Side-chain substitutions in a nanobody directed at a bacterial acylphosphatase

The starting design is a 124-residue nanobody that sits across a helix and a neighbouring strand of its target, a bacterial acylphosphatase. Nothing here was tested at the bench: the structures and all effects on binding are computed.

Target: MRSVKLKIYGKVQGVYFRVHTQENARQLSLNGYVKNCPDGTVEALAEGDDKNVEAFIEWCRKGPIEASVLRVDIHESTVKNYSGFAILRD

Starting design: EVQLVESGGGLVQPGGSLRLSCAASGRMIGIDFMGWYRQAPGKGRELVAGINLIGKRIGYADSVKGRFTISRDNAKNTLYLQMNSLRPEDTAVYYCAFVKVGRIGGRSLQYEYWGQGTLVTVSS

This is the structural model for those sequences.
Amino acid sequence: MRSVKLKIYGKVQGVYFRVHTQENARQLSLNGYVKNCPDGTVEALAEGDDKNVEAFIEWCRKGPIEASVLRVDIHESTVKNYSGFAILRD
Amino acid sequence: EVQLVESGGGLVQPGGSLRLSCAASGRMIGIDFMGWYRQAPGKGRELVAGINLIGKRIGYADSVKGRFTISRDNAKNTLYLQMNSLRPEDTAVYYCAFVKVGRIGGRSLQYEYWGQGTLVTVSS
């Protein structure tokens, strides 16, 4: 069981990043959230099986076809037992 | 380990130009990202410009696009930031950062190397 918080830089807002992230996380049975940040980045928290968390990180490095991911910052986090994977709008 | 030293900061009037340099030394194998960040008093550190070496992409913050240019000289292990048409809101300490991503036991690990910072003041 692993939890990571990612900060994703690049052309990542207004390109359906959050919707595709939620879909990928759900297919990987990961819980957490994704949100747009005021500084133009995307923040995602994903918790679940170690291999699936790693696959999620690699997906975020690519991003959806409309996005251009410049950098993904990875921070280890404590498991908080989120229910499902949500898009946060605040 | 990688050691970074910034230089080129100073006091400049609005509309002026500065060129920042970031000299890198140490083991450079595995660097995936090189970038310039800045931090104004009372604000968080923000990415200004970066080079993704894996995807071969260059990106800029919207606030500096068209005015700043990031470049590098691989032979000298040096990262540059050319800053033109400077504005008072560009006043900040500028930091260069290099990021290495490795894998141990199937887990991605991220190593960040930061310089000491160089102050840029844009004031009339």
């Amino acid at each position: 069981m692993r939890s990571v918080k990612l900060k994703i830089y690049g052309k990542v807002q207004g390109v359906y990043f959050r919707v595709h992230t939620q879909e990928n996380a759900r297919q990987l049975s990961l819980n957490g959230y994704v949100k747009n940040c005021p500084d133009g980045t995307v923040e995602a928290l994903a918790e679940g099986d170690d291999k699936n968390v790693e696959a999620f990180i690699e997906w975020c490095r690519k991003g959806p076809i409309e996005a251009s991911v410049l950098r993904v910052d990875i921070h280890e986090s404590t498991v908080k037992n989120y229910s499902g994977f949500a898009i946060l709008r605040d | 380990e990688v050691q970074l030293v910034e230089s080129g900061g100073g006091l400049v009037q609005p509309g002026g130009s500065l060129r920042l340099s970031c000299a890198a030394s140490g083991r450079m194998i595995g660097i995936d990202f090189m970038g310039w960040y800045r931090q104004a008093p009372g604000k968080g550190r923000e990415l200004v410009a970066g080079i993704n070496l894996i995807g071969k992409r260059i990106g800029y913050a919207d606030s500096v696009k068209g005015r700043f240019t990031i470049s590098r000289d691989n032979a000298k292990n040096t990262l540059y930031l050319q800053m033109n048409s400077l504005r008072p809101e560009d006043t900040a300490v500028y930091y260069c950062a290099f990021v290495k991503v490795g894998r141990i036991g199937g887990r991605s690990l991220q190593y960040e190397y930061w310089g000491q910072g160089t102050l840029v003041t844009v004031s009339s």

Residues are numbered sequentially along each chain, without an antibody numbering scheme. On the strand side, binder F33 lies against target L70 and R71, and binder Y37, V99 and E112 also surround R71. Binder N52 and R57 hydrogen-bond to the target backbone at L70 and V69, respectively. On the helix side, CDR3 residues R103, R107 and S108 meet the target's acidic D50, E54 and E58. This design is the current lead as the rounds begin.

As long as R57N+G106Q+R107E is included, the binder is predicted to underperform the current lead. The variant has no reliable placement. It gives up the arginines that bonded to target V69 and D50, and a glutamate near D50 could be repelled, but the substitutions cannot be judged separately.

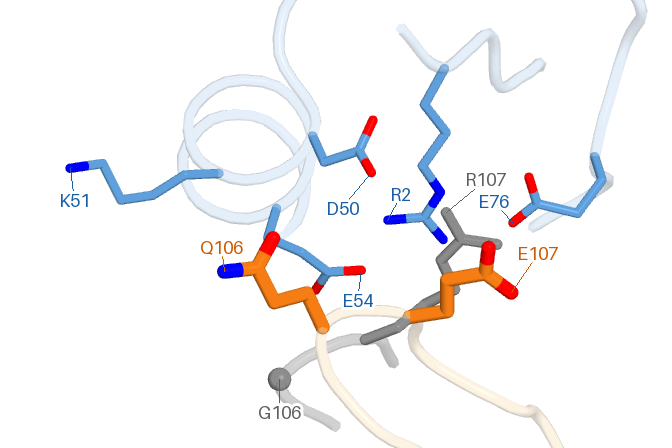
R107E and G106Q near target R2, D50 and E54, with old side chains in gray, new ones in orange and target residues in blue. The close-ups each come from a single predicted structure, whose polar contacts are dashed; a bond that most other predictions lack is treated as absent in the text.

With G50N+S108N, the binder is expected to bind far less tightly. Its position on the target becomes uncertain. Binder G50 only grazed target L70, while S108 hydrogen-bonded to target E54. Crowding at the first site or disturbed bonding at the second could be responsible.

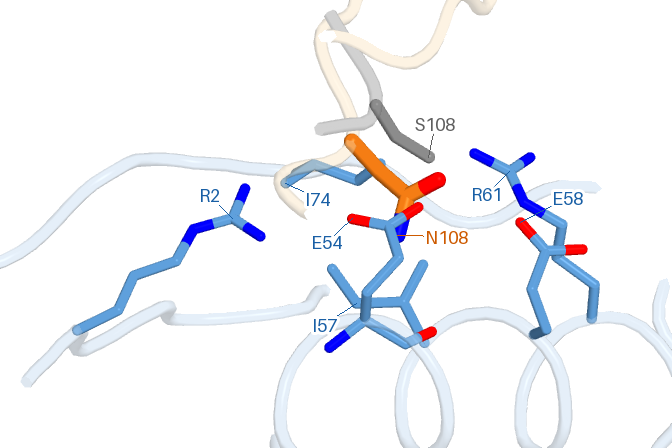
S108N near target E54, I57 and E58, with the variant laid onto the earlier design's pose.

The K100A+R103Y variant shows essentially unchanged predicted binding and is not kept. Binder position 100 makes no lasting contact in either form. Y103 trades salt bridges with target E54 and E58 for a hydrogen bond and packing with E58, suggesting that a positive charge is dispensable here.

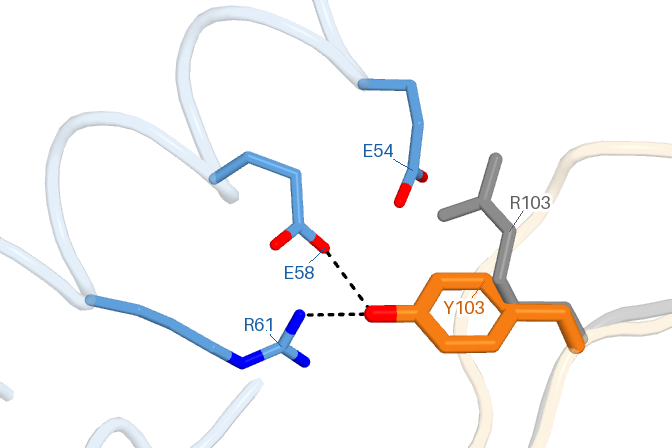
R103Y near target E54, E58 and R61.

F33Y+R107K probably impairs binding, and the model cannot place the variant with confidence. Tyrosine adds a hydroxyl to the ring that rested on target L70 and R71, and lysine shortens the reach toward target D50. Both are conservative changes, and either might be the costly one.

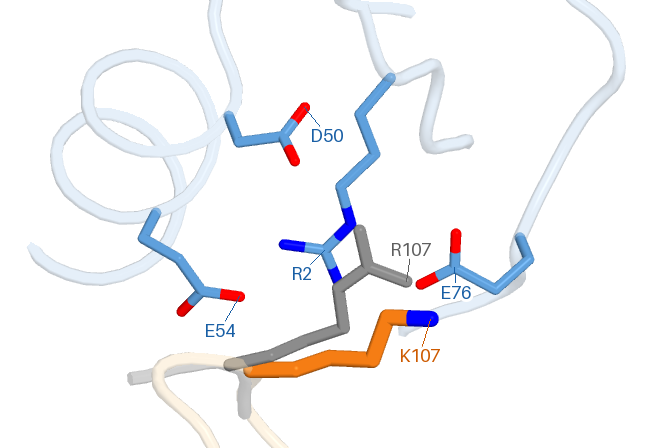
R107K near target R2, D50 and E54.

With N52R+G106I included, the binder should track the current lead closely in predicted binding. R52 stays against target L70 but moves its hydrogen bonding from that residue's backbone to those of R61 and V69. I106 touches target D50 and K51, where glycine only brushed E54. The new contacts bring no net gain, and the pair is set aside.

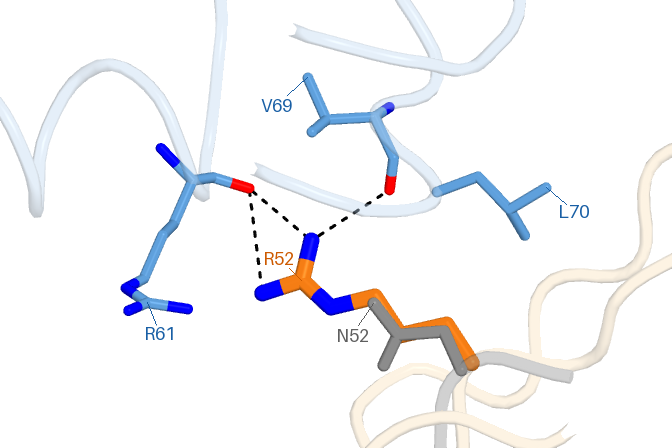
N52R near target R61, V69 and L70.

With V99T, the binder is expected to bind about as tightly. The more polar threonine largely loses valine's contact with target R71, while binder D32 gains a salt bridge to target R61. These effects may offset each other, and valine stays.

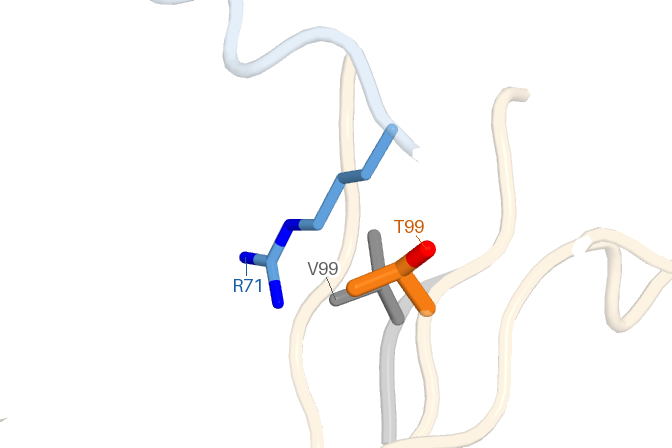
V99T beside target R71.

The N52D variant shows reduced predicted binding. No dependable complex emerges. Asparagine hydrogen-bonded to the backbone of target L70, and aspartate has a similar shape but cannot donate such a bond. Since arginine was tolerated earlier, this site probably wants a donor and may resist negative charge.

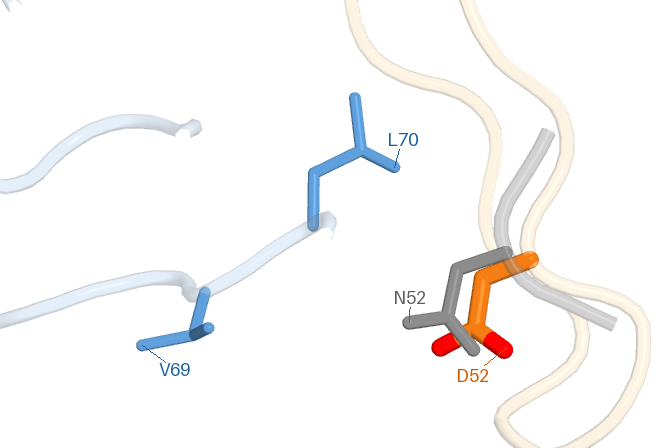
N52D near target V69 and L70.

F33I+G50S+N52R probably impairs binding severely, and leaves the docking unresolved. All three binder positions bordered target L70. Because R52 was tolerated in another combination, suspicion falls on losing the ring at 33 or adding a side chain at 50.

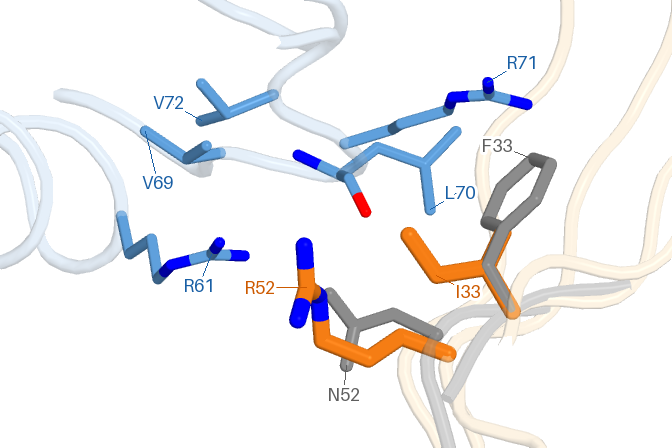
N52R and F33I near target V69, L70 and R71, with the variant laid onto the earlier design's pose.

As long as G59L is included, the binder is predicted to fall far short of the current lead. It no longer settles into a trustworthy pose. Binder G59 lay just within reach of target L70, and the likely reading is that leucine needs more room than that gap offers.

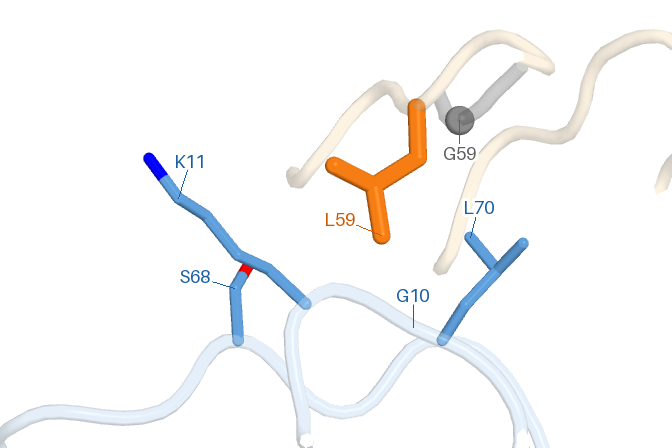
G59L near target G10, S68 and L70.

With F33H+G50D, the binder is expected to bind far less tightly. Its placement is again unreliable. Histidine makes the ring against target L70 and R71 more polar, while aspartate brings bulk and charge close to the hydrophobic L70. This round alone cannot separate the two.

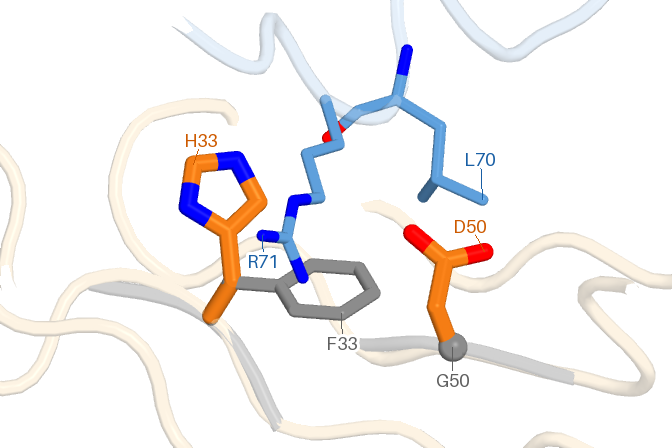
F33H and G50D near target L70 and R71, with the variant laid onto the earlier design's pose.

The G55F variant shows greatly improved predicted binding. Glycine at this CDR2 position made no stable contact, whereas phenylalanine lies against target R61 and K62, whose long aliphatic stems suit an aromatic ring. Binder R57 also gains a hydrogen bond to the K62 backbone and contact with target S68. The added surface plausibly secures the whole loop, and this variant becomes the current lead.

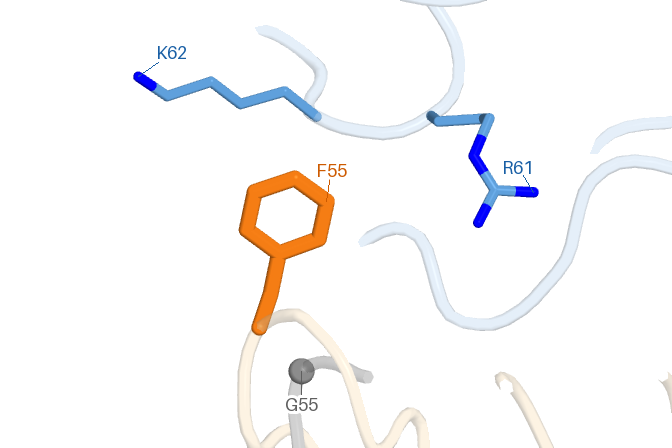
G55F beside target R61 and K62.

G106R+R107M+S108K probably impairs binding badly. R106 finds no steady partner. M107 merely touches target E76, giving up arginine's salt bridges to D50 and E76, and K108 replaces serine's hydrogen bonds to target E54 with a salt bridge to E58. Extra positive charge near this acidic patch seems a poor substitute for well-placed bonds.

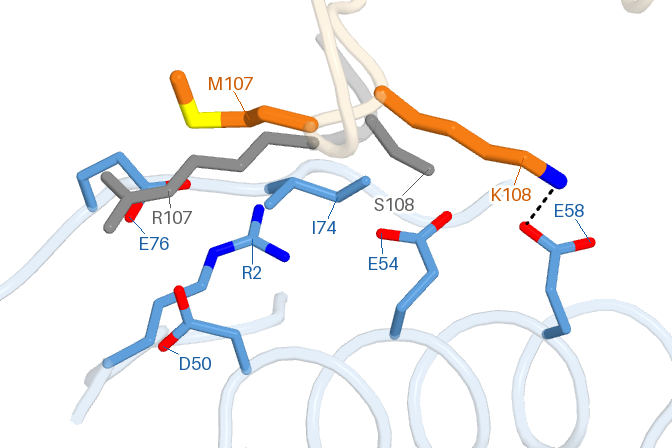
S108K and R107M near target D50, E54, E58 and E76.

With R57I included, the binder is predicted to underperform the current lead. Isoleucine keeps the contact with target S68, but its side chain cannot make arginine's hydrogen bonds to the backbone of K62 and V69. Binder N52 picks up a bond to V69, apparently without covering the loss.

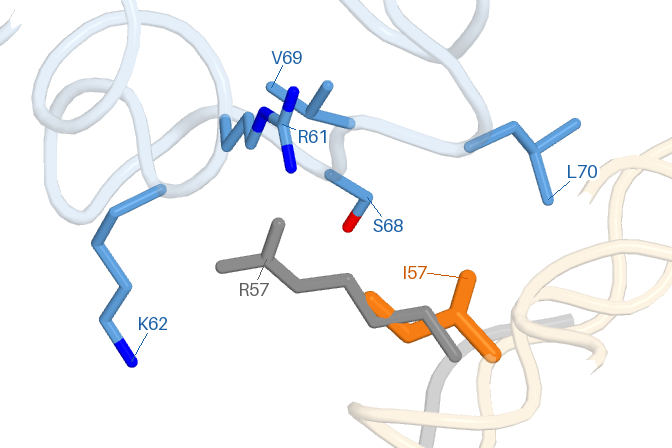
R57I near target K62, S68 and V69.

With R103K+S108T+L109K, the binder is expected to bind more tightly. T108 preserves serine's hydrogen bonds to target E54 and adds contact with target I74, as suits its extra methyl group. K103 retains a salt bridge only to target E58, and position 109 remains out of contact. Binder Q110 also gains a bond to the backbone of target V72. Threonine is a plausible contributor but is not tested alone, and all three substitutions enter the current lead.

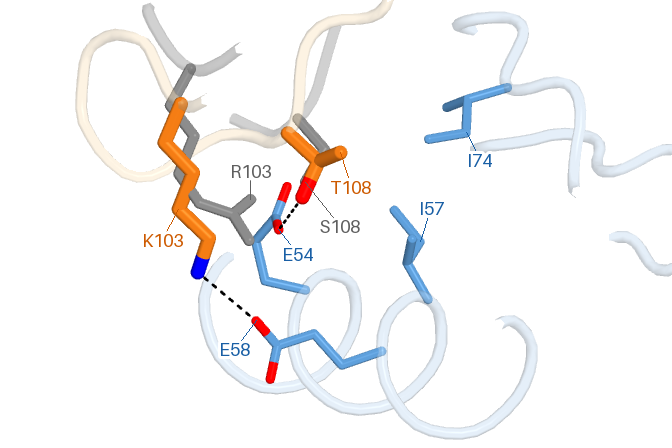
S108T and R103K near target E54, E58 and I74.

The F33H+I54V variant shows improved predicted binding. H33 keeps a ring against target R71 and hydrogen-bonds to the L70 backbone, while binder N52 shifts its bond from L70 to V69. V54 lightly touches target R61, where isoleucine had no steady contact, and binder T108 gains contact with target I57. Both substitutions are carried forward, with the credit undivided. That histidine is accommodated here points to G50D as the likelier problem in the earlier pair.

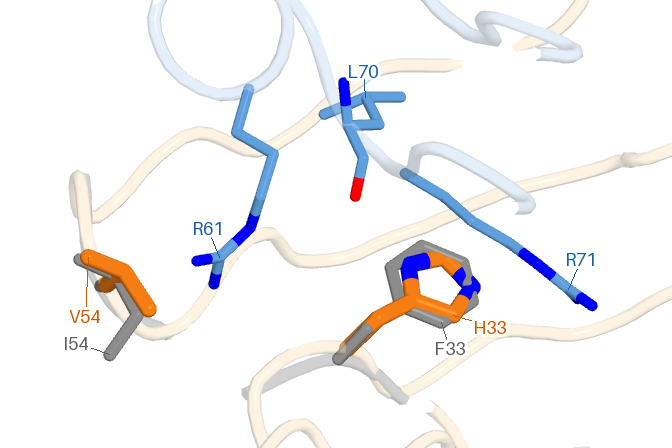
F33H and I54V near target R61, L70 and R71.

K109H probably makes little difference to binding. Neither side chain holds a contact with the target, which fits a position outside the working interface. The current lead keeps its lysine.

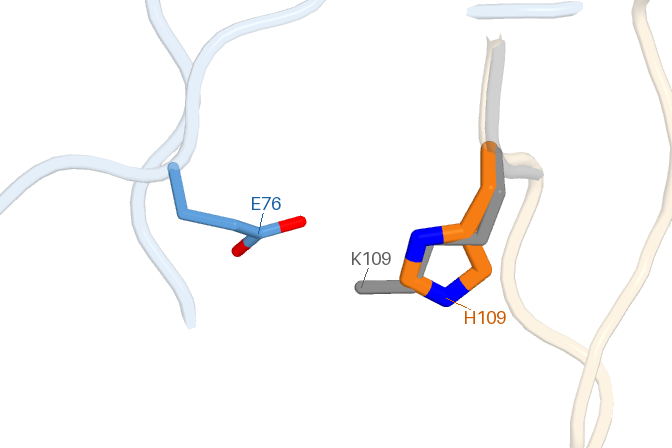
K109H with target E76.

As long as G59A is included, the binder is predicted to trail the current lead. Alanine turns glycine's glancing contact with target L70 into a closer one, so lost contacts do not explain the result. Even a methyl group may crowd this spot, or the loop may need glycine's backbone freedom.

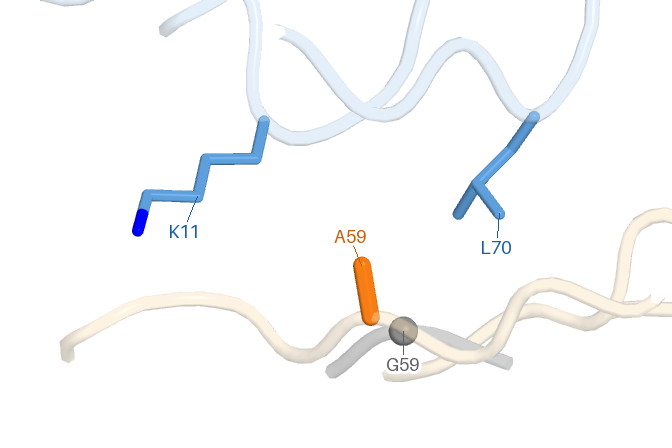
G59A near target K11 and L70.

With I29Y+H33F+F55R, the binder is expected to bind less tightly. Position 29 stays clear of the target. F33 restores packing with target L70 but loses histidine's backbone bond, and although R55 still touches target K62, binder R57 loses its bond there. A positive charge beside target R61 and K62 may be unfavorable, though the combination prevents a firm assignment.

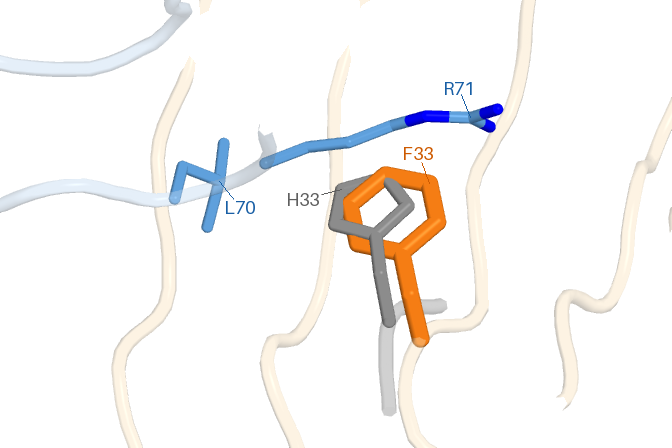
H33F near target L70 and R71.

The G59I variant shows reduced predicted binding. Isoleucine reaches target G10, S68 and L70, but binder H33 loses its bond to the L70 backbone and V99 loses contact with target R71. As with leucine and alanine, a side chain here seems to cost more than it adds, in this case perhaps by displacing its neighbours.

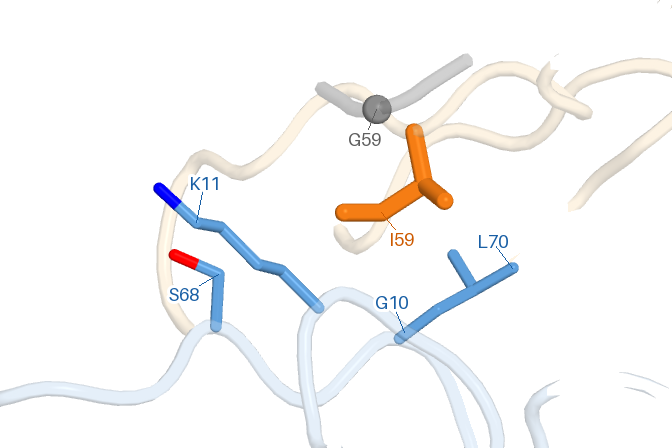
G59I near target G10, S68 and L70.

The best design overall therefore carries F33H+I54V+G55F+R103K+S108T+L109K. It has a confidently modelled interface and is predicted to bind far better than the starting design.

Final design: EVQLVESGGGLVQPGGSLRLSCAASGRMIGIDHMGWYRQAPGKGRELVAGINLVFKRIGYADSVKGRFTISRDNAKNTLYLQMNSLRPEDTAVYYCAFVKVGKIGGRTKQYEYWGQGTLVTVSS

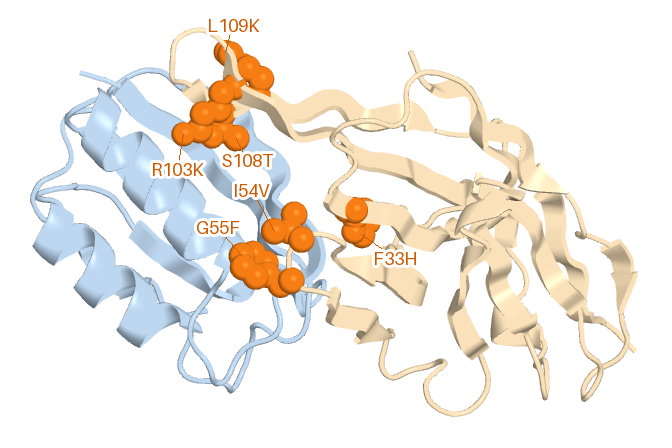
The final complex, with the target in pale blue, the binder in pale orange and side chains that differ from the start as orange spheres.

Along the target's strand, the predictions favor hydrogen-bond donors that reach exposed backbone: binder H33 to L70, N52 to V69, and R57 to V69 and the helix's K62. Target R71 is enclosed by binder H33, Y37, V99 and E112, the last supplying a salt bridge. On the helix, the clearest predicted gain comes from an aromatic ring at binder 55 beside target K62. A small hydroxyl-bearing residue at 108 suits target E54, with threonine also reaching I57 and I74. Arginine at 107 pairs with target D50 and appears worth keeping, although it was only replaced in combinations. Binder positions 100, 103 and 109 seem more permissive.

The predictions disfavor aspartate at binder 52, isoleucine at 57 and every side chain tried at 59. Glycine also looks safest at binder 50, since each variant that replaced it fared far worse, albeit alongside other changes. The favored binder adds surface against the target's helix while leaving room around L70.